A protein surface that mixes exposed hydrophobic side chains with charged ones poses a double problem: a binder must cover the greasy parts while compensating the polar groups for the water it displaces. Such a site is spread over helices, strands and loops of a phosphoribosyltransferase domain-containing protein from Candidatus Gottesmanbacteria, here the target of a 92-residue minibinder.

Target sequence: MFQNRQSAGRQLAERLEEYRNNKETIVLAIPRGGVVVGKGICEELNLPLEAVSVKKLGAPFNPELAIGAVAMGGNRYIDWEMIKRINVDSQYLDPEVKSKLKETEERVKKYKIKLEHLLNFSNFILTDDGVATGATTKAALSVIVNLKITSNKKKKIILAVPVISNEVSRQLEKEVSKLIAIEKALDFGAVGQFYNEFHQIDDKEVVEILEKLRRY

Starting binder: DEDSPSSLVRRALDDLEDILDDIGASPADRREFERLRRSYGDADPADLAAAVLRLARRLRRSHLKKALAKHPGMGIRFDNVADLLQRAIFKN

Computed backbone of the complex, before any changes:
């Protein structure tokens, strides 16, 4: 049980000590809650922070049932097994993807995210406040994978989250350079169940954190 | 951006070629890829997409563990190729 998102970020920082003051490392956070976790990491390790704009793709009969996710830069993850299982058709899927991609770009503008600045780094620490299904995480990872960084160093991808579904952890640890999770949960209901304090984070708070920690 | 099945297959073939280079694909696997690539434009895009998808999935199963040591995110790269191909099939 974490006290709050910022405290969870500080605990993660203890496992990321090798990146302290590393000028080639940036923390990328999935908003909105992940930005507060990212704040905890970045303040402790003296690292820059940026957001990754992502949006879930919802099922036609249940918007809360994720059939995938999209992310800034035209990135996407589609759960094709789910698409087949619940028989989603293209007349639903194509407009849903297009609409959600547009929403990701609106958020990029609102948060003043500069994708081109990310090309200057070689180590990417992706964080969130928790990973249940992994849809938004996979879409965010695609952003990082598709970055054509300007460094001649190898790109490193670190997934660092306070809590992750055990099943999703097994899937994702094979995709990243390192996966760090304080808690790997067998029964994962909602992310908030792992926090004593889990208030809603608004856009103003996100923008304020990013302006302070972006440090370009 | 053309989301046509044909355009999706072309992009998937280009991305898969880059993956083949990074995983050091065998001459046999490269020949199979080239055979599929040469049918682009003549073959039905959805049928070609299905064939390329089968190849990509086989290569993922056989090469992913080793490739990840040198290429973080290789599984995501394979999955992106599969996504393009499945979209091409789905739009048919």
């Amino acid at each position: 049980m974490f006290q709050n998102r910022q405290s969870a970020g500080r605990q993660l920082a203890e496992r990321l000590e090798e990146y302290r003051n590393n000028k080639e490392t940036i923390v990328l956070a999935i908003p909105r809650g992940g930005v507060v976790v990212g704040k905890g990491i970045c303040e402790e390790l003296n690292l820059p922070l940026e957001a990754v704009s992502v949006k879930k793709l919802g099922a036609p009969f249940n918007p809360e049932l994720a059939i995938g996710a999209v992310a800034m830069g035209g990135n996407r993850y589609i759960d094709w097994e789910m698409i087949k299982r619940i028989n989603v058709d293209s007349q639903y899927l194509d407009p849903e993807v297009k609409s959600k991609l547009k929403e990701t770009e609106e958020r990029v503008k609102k948060y003043k995210i500069k994708l081109e600045h990310l090309l200057n780094f070689s180590n990417f620490i992706l964080t969130d406040d928790g990973v249940a299904t992994g849809a938004t995480t996979k879409a965010a990872l695609s952003v990082i994978v598709n970055l054509k960084i300007t460094s001649n160093k190898k790109k490193k991808i670190i997934l660092a989250v306070p809590v992750i579904s055990n099943e999703v952890s097994r899937q994702l640890e094979k995709e990243v350079s390192k996966l760090i999770a304080i808690e790997k949960a067998l029964d994962f209901g909602a992310v908030g169940q792992f926090y004593n304090e889990f208030h809603q984070i608004d856009d103003k708070e996100v923008v304020e954190i990013l302006e302070k920690l972006r440090r370009y | 951006d053309e989301d046509s099945p044909s355009s999706l297959v072309r992009r998937a073939l280009d991305d898969l070629e880059d993956i083949l280079d990074d995983i050091g694909a065998s001459p046999a696997d490269r020949r199979e890829f080239e055979r599929l690539r040469r049918s682009y434009g003549d073959a039905d895009p959805a049928d070609l997409a299905a064939a390329v998808l089968r190849l990509a999935r086989r290569l993922r199963r056989s090469h992913l563990k080793k490739a990840l040591a040198k290429h973080p995110g290789m599984g995501i790269r394979f999955d992106n190729v599969a996504d393009l191909l499945q979209r091409a099939i789905f739009k048919n």

All structures and outcomes described here are computed predictions, untested by experiment. Each variant is made from the best design so far and compared with it.

The first replacement is Q86E, in helix 4 of the binder, where glutamine rests against the target's W80. The modelled interaction gets stronger. Glutamate keeps that contact and adds a salt bridge to target K84, while binder D83 gains one to target R76. Adding a complementary charge with little change of shape probably explains the gain, and Q86E is carried forward.

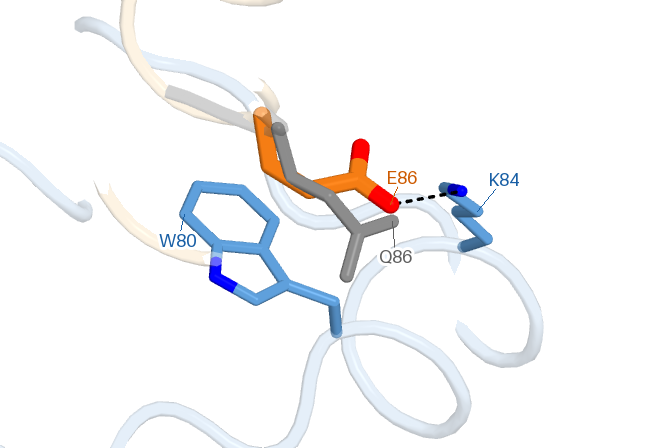
Q86E beside target W80 and K84, with the old side chain gray, the new one orange and target residues blue. In every panel, a dashed line is a polar contact in that particular model; the text follows the consensus of the predictions, so the two can differ.

I76W and F90I alter opposite ends of helix 4. Isoleucine 76 nestles against target L141, S142, V145 and E175, and its backbone hydrogen-bonds to E175; the phenylalanine lies against target W80, D89, S90 and L93. This variant ranks far worse and cannot be placed reliably on the target. Tryptophan may be too bulky, or the branched isoleucine ill-fitting, but their effects cannot be separated.

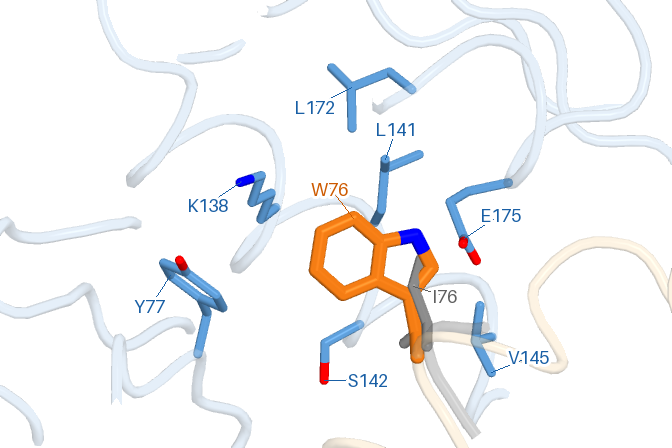
I76W among target residues including L141, S142, V145 and E175.

Next come G73P, E86Y and F90L. The binder's loop glycine shares a backbone hydrogen bond with target E175, the glutamate pairs with target K84, and the phenylalanine covers the patch around target W80 and L93. The modelled interface deteriorates. Proline, which lacks an amide hydrogen, loses the backbone bond and leans on target V145, I157 and E175. Tyrosine offers K84 a hydrogen bond in place of a salt bridge, and leucine reaches only W80. Any of these losses could contribute.

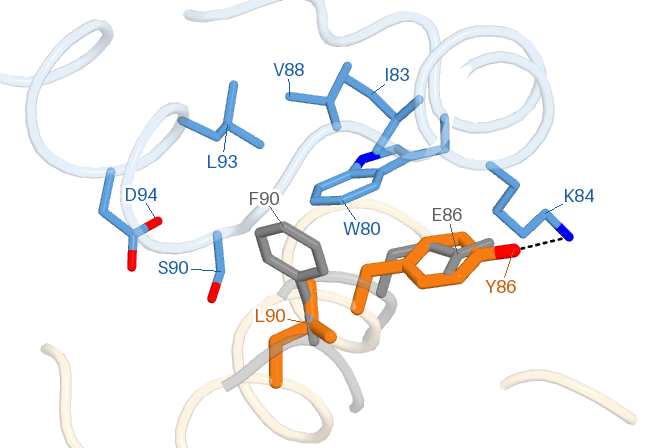
F90L and E86Y near target W80, K84, S90 and L93.

L64A, in helix 3, shortens a leucine that grazes target E175. With it comes D83E, in helix 4, where aspartate forms a salt bridge with target R76 and a hydrogen bond with target W80. The predicted effect is strongly negative. Alanine makes no lasting contact; glutamate keeps the salt bridge and touches target I78 and W80, but gives up the hydrogen bond. That loss is a plausible cause, though this pair alone cannot establish it.

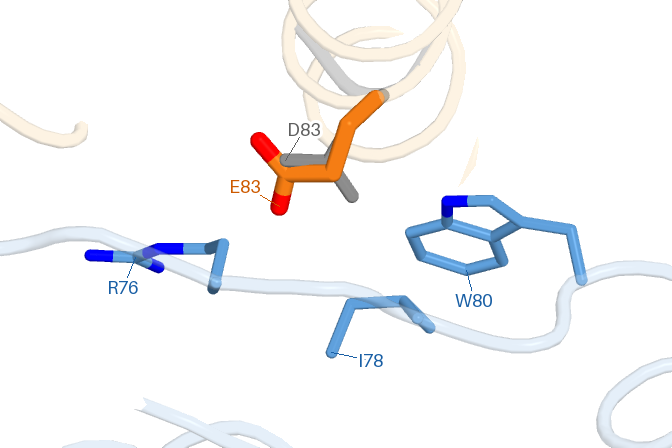
D83E with target R76, I78 and W80.

In R77Y, an aromatic ring replaces a helix 4 arginine lying against target V145. The variant is predicted to bind more weakly. Tyrosine still touches V145 and even hydrogen-bonds to its backbone, while binder L68 parts from target E175. These contacts offer no clear explanation.

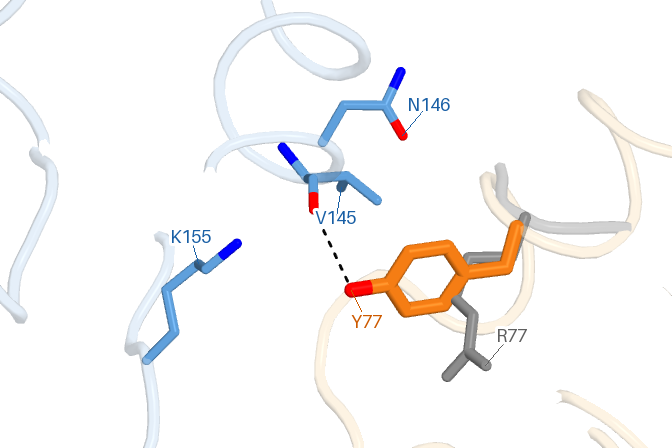
R77Y near target V145, N146 and K155.

H71E changes a loop histidine that brushes target K154, and F90M changes the ring lying on target W80, D89, S90 and L93. The modelled interface improves, and both replacements are kept. The glutamate has no persistent partner, methionine preserves the ring's contacts, and binder D83 now also presses against W80. A flexible side chain may suit this patch, although the benefit could come from either replacement.

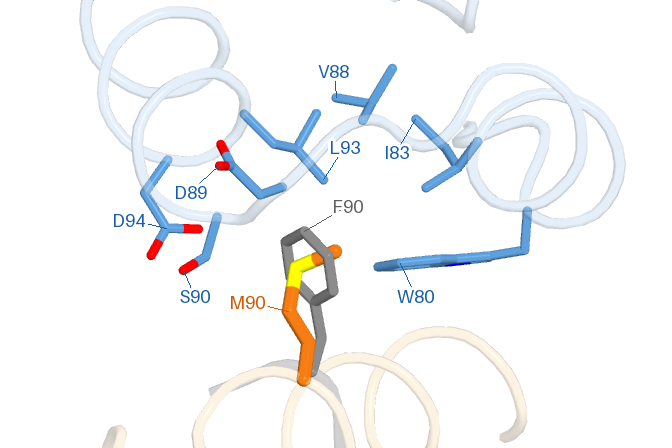
F90M amid target W80, D89, S90 and L93.

D83E is now tried alone, lengthening the aspartate that bridges target R76 and W80. The modelled interaction gets much weaker. Again the salt bridge survives, contact with target I78 appears, and the hydrogen bond to W80 disappears; binder R87 also stops resting on R76. One extra methylene apparently puts the carboxylate where it cannot serve both partners.

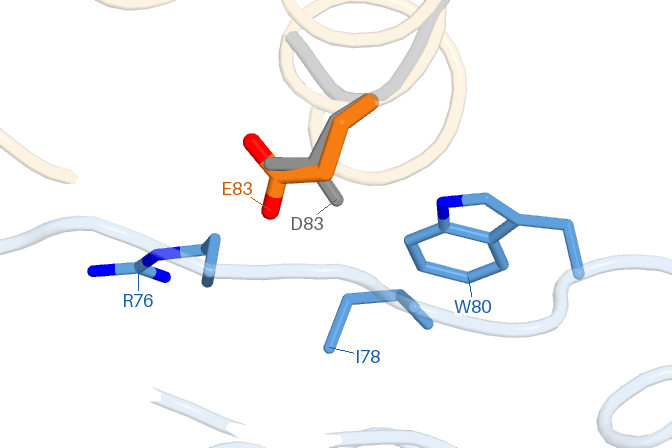
The single replacement D83E beside target R76, I78 and W80.

E86M puts a neutral side chain where glutamate touches target W80 and pairs with target K84. It ranks worse. Methionine retains the W80 contact but cannot form the salt bridge, which supports the view that charge is what this position gained from Q86E.

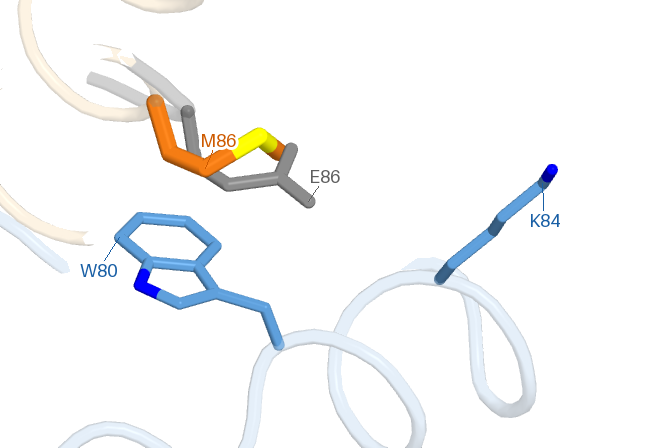
E86M next to target W80 and K84.

D83K reverses the charge of the aspartate bonded to target R76 and W80. Predicted binding is far weaker, and no dependable arrangement of the complex emerges. Lysine would be expected to repel R76 and cannot accept a hydrogen bond from the tryptophan.

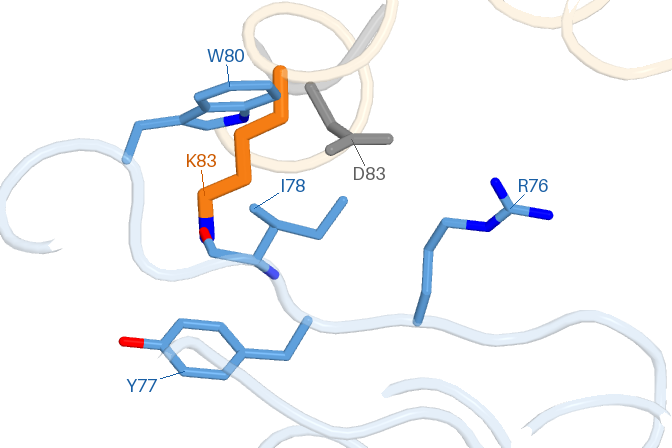
D83K with target R76, Y77, I78 and W80.

G73V adds a branched side chain to the loop glycine whose backbone bonds to that of target E175. The modelled interface deteriorates sharply. Valine touches target V145 and I157, but the backbone bond is lost, as it was with proline. Binder I76 and R77 also lose contact with target S142 and V145, respectively. Glycine probably permits a close approach, or a backbone conformation, that these larger residues do not.

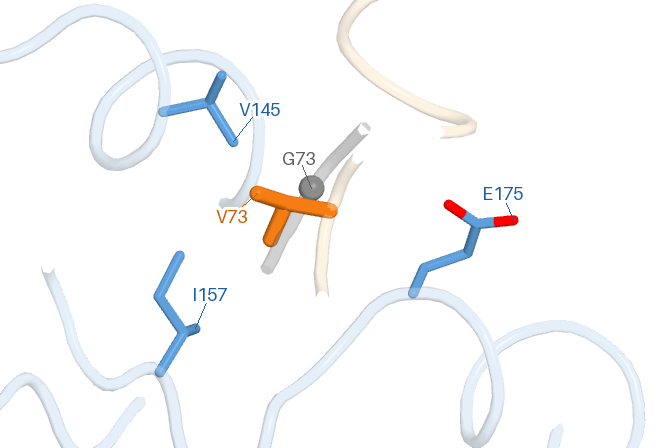
G73V near target V145, I157 and E175.

With D83Q, a longer, neutral amide replaces the carboxylate held by target R76 and W80. The variant ranks far worse. Glutamine touches both residues but forms neither the salt bridge nor the hydrogen bond, and binder R60 loses its salt bridge to target E175. Together with the glutamate and lysine variants, this suggests that position 83 needs both negative charge and short reach.

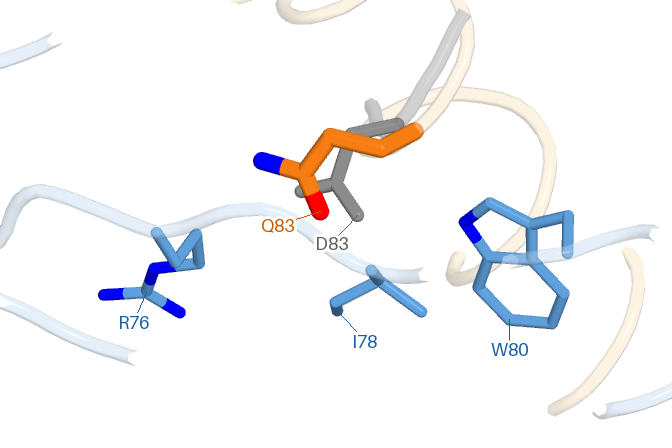
D83Q alongside target R76, I78 and W80.

P72R replaces a loop proline that sits against target I157 and V176. The predicted effect is negative. Arginine hydrogen-bonds to the backbone of V176 and touches it and target S177, but leaves I157. Losing that contact, or the stiffness of proline, may outweigh the new bond.

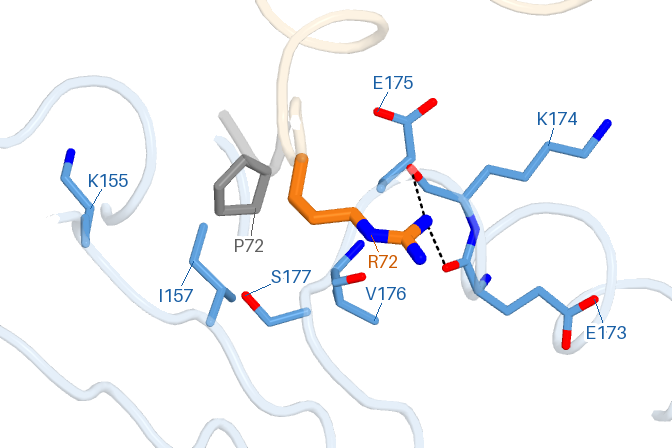
P72R near target I157, V176 and S177.

Another variant combines K70E, R77V and E86W. The loop lysine has no regular partner in the best design so far, the arginine lies on target V145, and the glutamate engages target W80 and K84. The modelled interaction gets weaker. Binder E70 makes a backbone hydrogen bond to target K154, valine scarcely reaches V145, and tryptophan lies against W80 and K84 without a salt bridge. Binder M90 also slips from target D89 and L93. The missing charge pair fits earlier results, but no single replacement can be blamed.

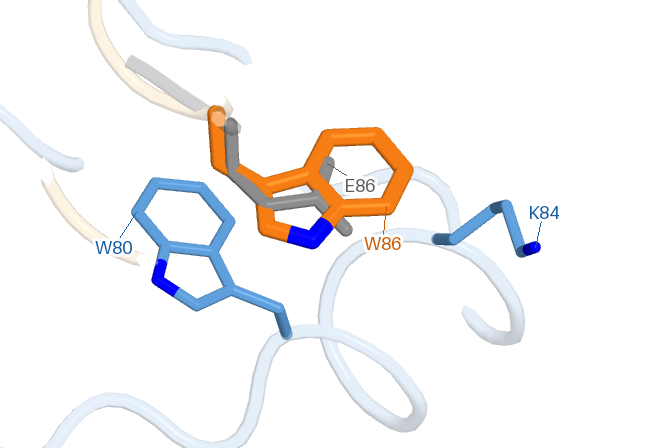
E86W beside target W80 and K84.

R57M, P72I and I76M are made together. The helix 3 arginine lies near the like charge of target K84, the proline meets target I157 and V176, and the isoleucine occupies the patch around target L141 and V145. The predicted effect is large and negative. The binder's placement is too uncertain for contacts to be read. Both variants that replace I76 behave this way, which hints at its importance without isolating it.

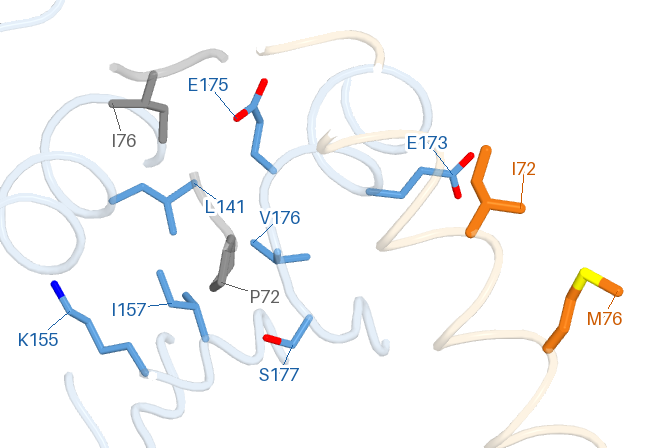
I76M and P72I, laid onto the earlier design's pose, near target L141, I157, E175 and V176.

V52I, P72D and K91H change, in turn, a helix 3 valine with no stable target contact, the proline against target I157 and V176, and a helix 4 lysine paired with target D94. This variant is predicted to bind more tightly, and all three replacements are retained. Aspartate keeps the proline's contacts and adds hydrogen bonds to the backbone of target I157 and S177 and to the S177 side chain. Histidine hydrogen-bonds to D94 in place of the salt bridge, and isoleucine stays out of the interface. The aspartate's new bonds are the likeliest source of the gain, though it is not tested alone.

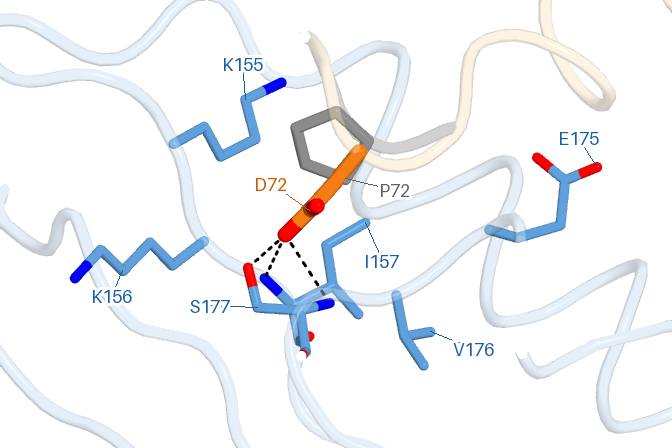
P72D with target I157, V176 and S177.

L64E introduces a charge where the helix 3 leucine now rests on target K174. The ranking is essentially unchanged, and leucine stays. Glutamate sits near the like charge of target E175, and binder K70 loses its backbone bond to target K154, so this edge of the interface seems tolerant.

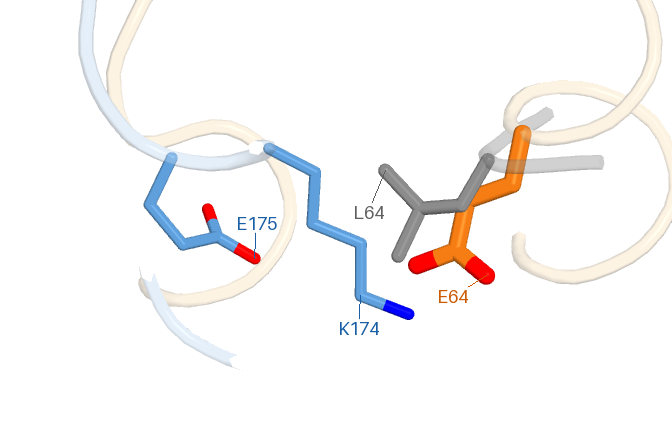
L64E beside target K174 and E175.

The best design overall carries V52I, H71E, P72D, Q86E, F90M and K91H. It ranks far better than the starting binder, and its interface is predicted with confidence.

Final binder: DEDSPSSLVRRALDDLEDILDDIGASPADRREFERLRRSYGDADPADLAAAILRLARRLRRSHLKKALAKEDGMGIRFDNVADLLERAIMHN

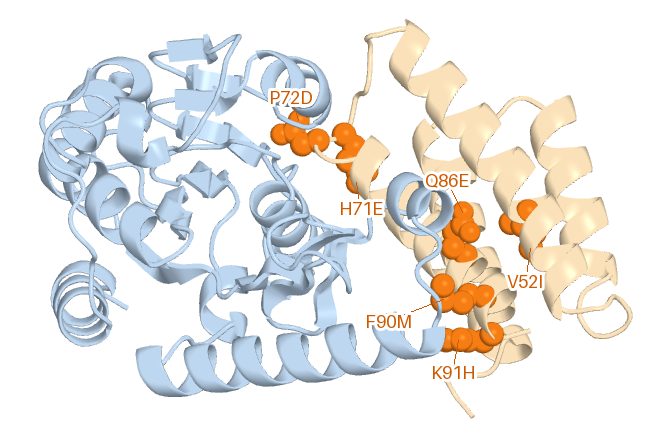
The final complex, with the target pale blue, the binder pale orange and the side chains that differ from the start as orange spheres.

The predictions favor a binder that holds this target through helix 4 and the loop before it. The clearest preferences are aspartate at binder position 83, bonding to both target R76 and W80, and glycine at 73, where the backbone of binder residues 73 to 76 gathers around target E175. Glutamate is favored at 86, opposite target K84. With less certainty, since the evidence comes from combined replacements, the models favor aspartate at 72 for the target backbone at I157 and S177, isoleucine at 76 against target L141 and V145, and methionine at 90 spanning target W80 and L93.

They disfavor lengthening, neutralizing or reversing the binder's D83, adding bulk at 73, removing the charge at 86, and placing arginine at 72 or tyrosine at 77. In these models, extra packing does not make up for the loss of a well-placed hydrogen bond or salt bridge.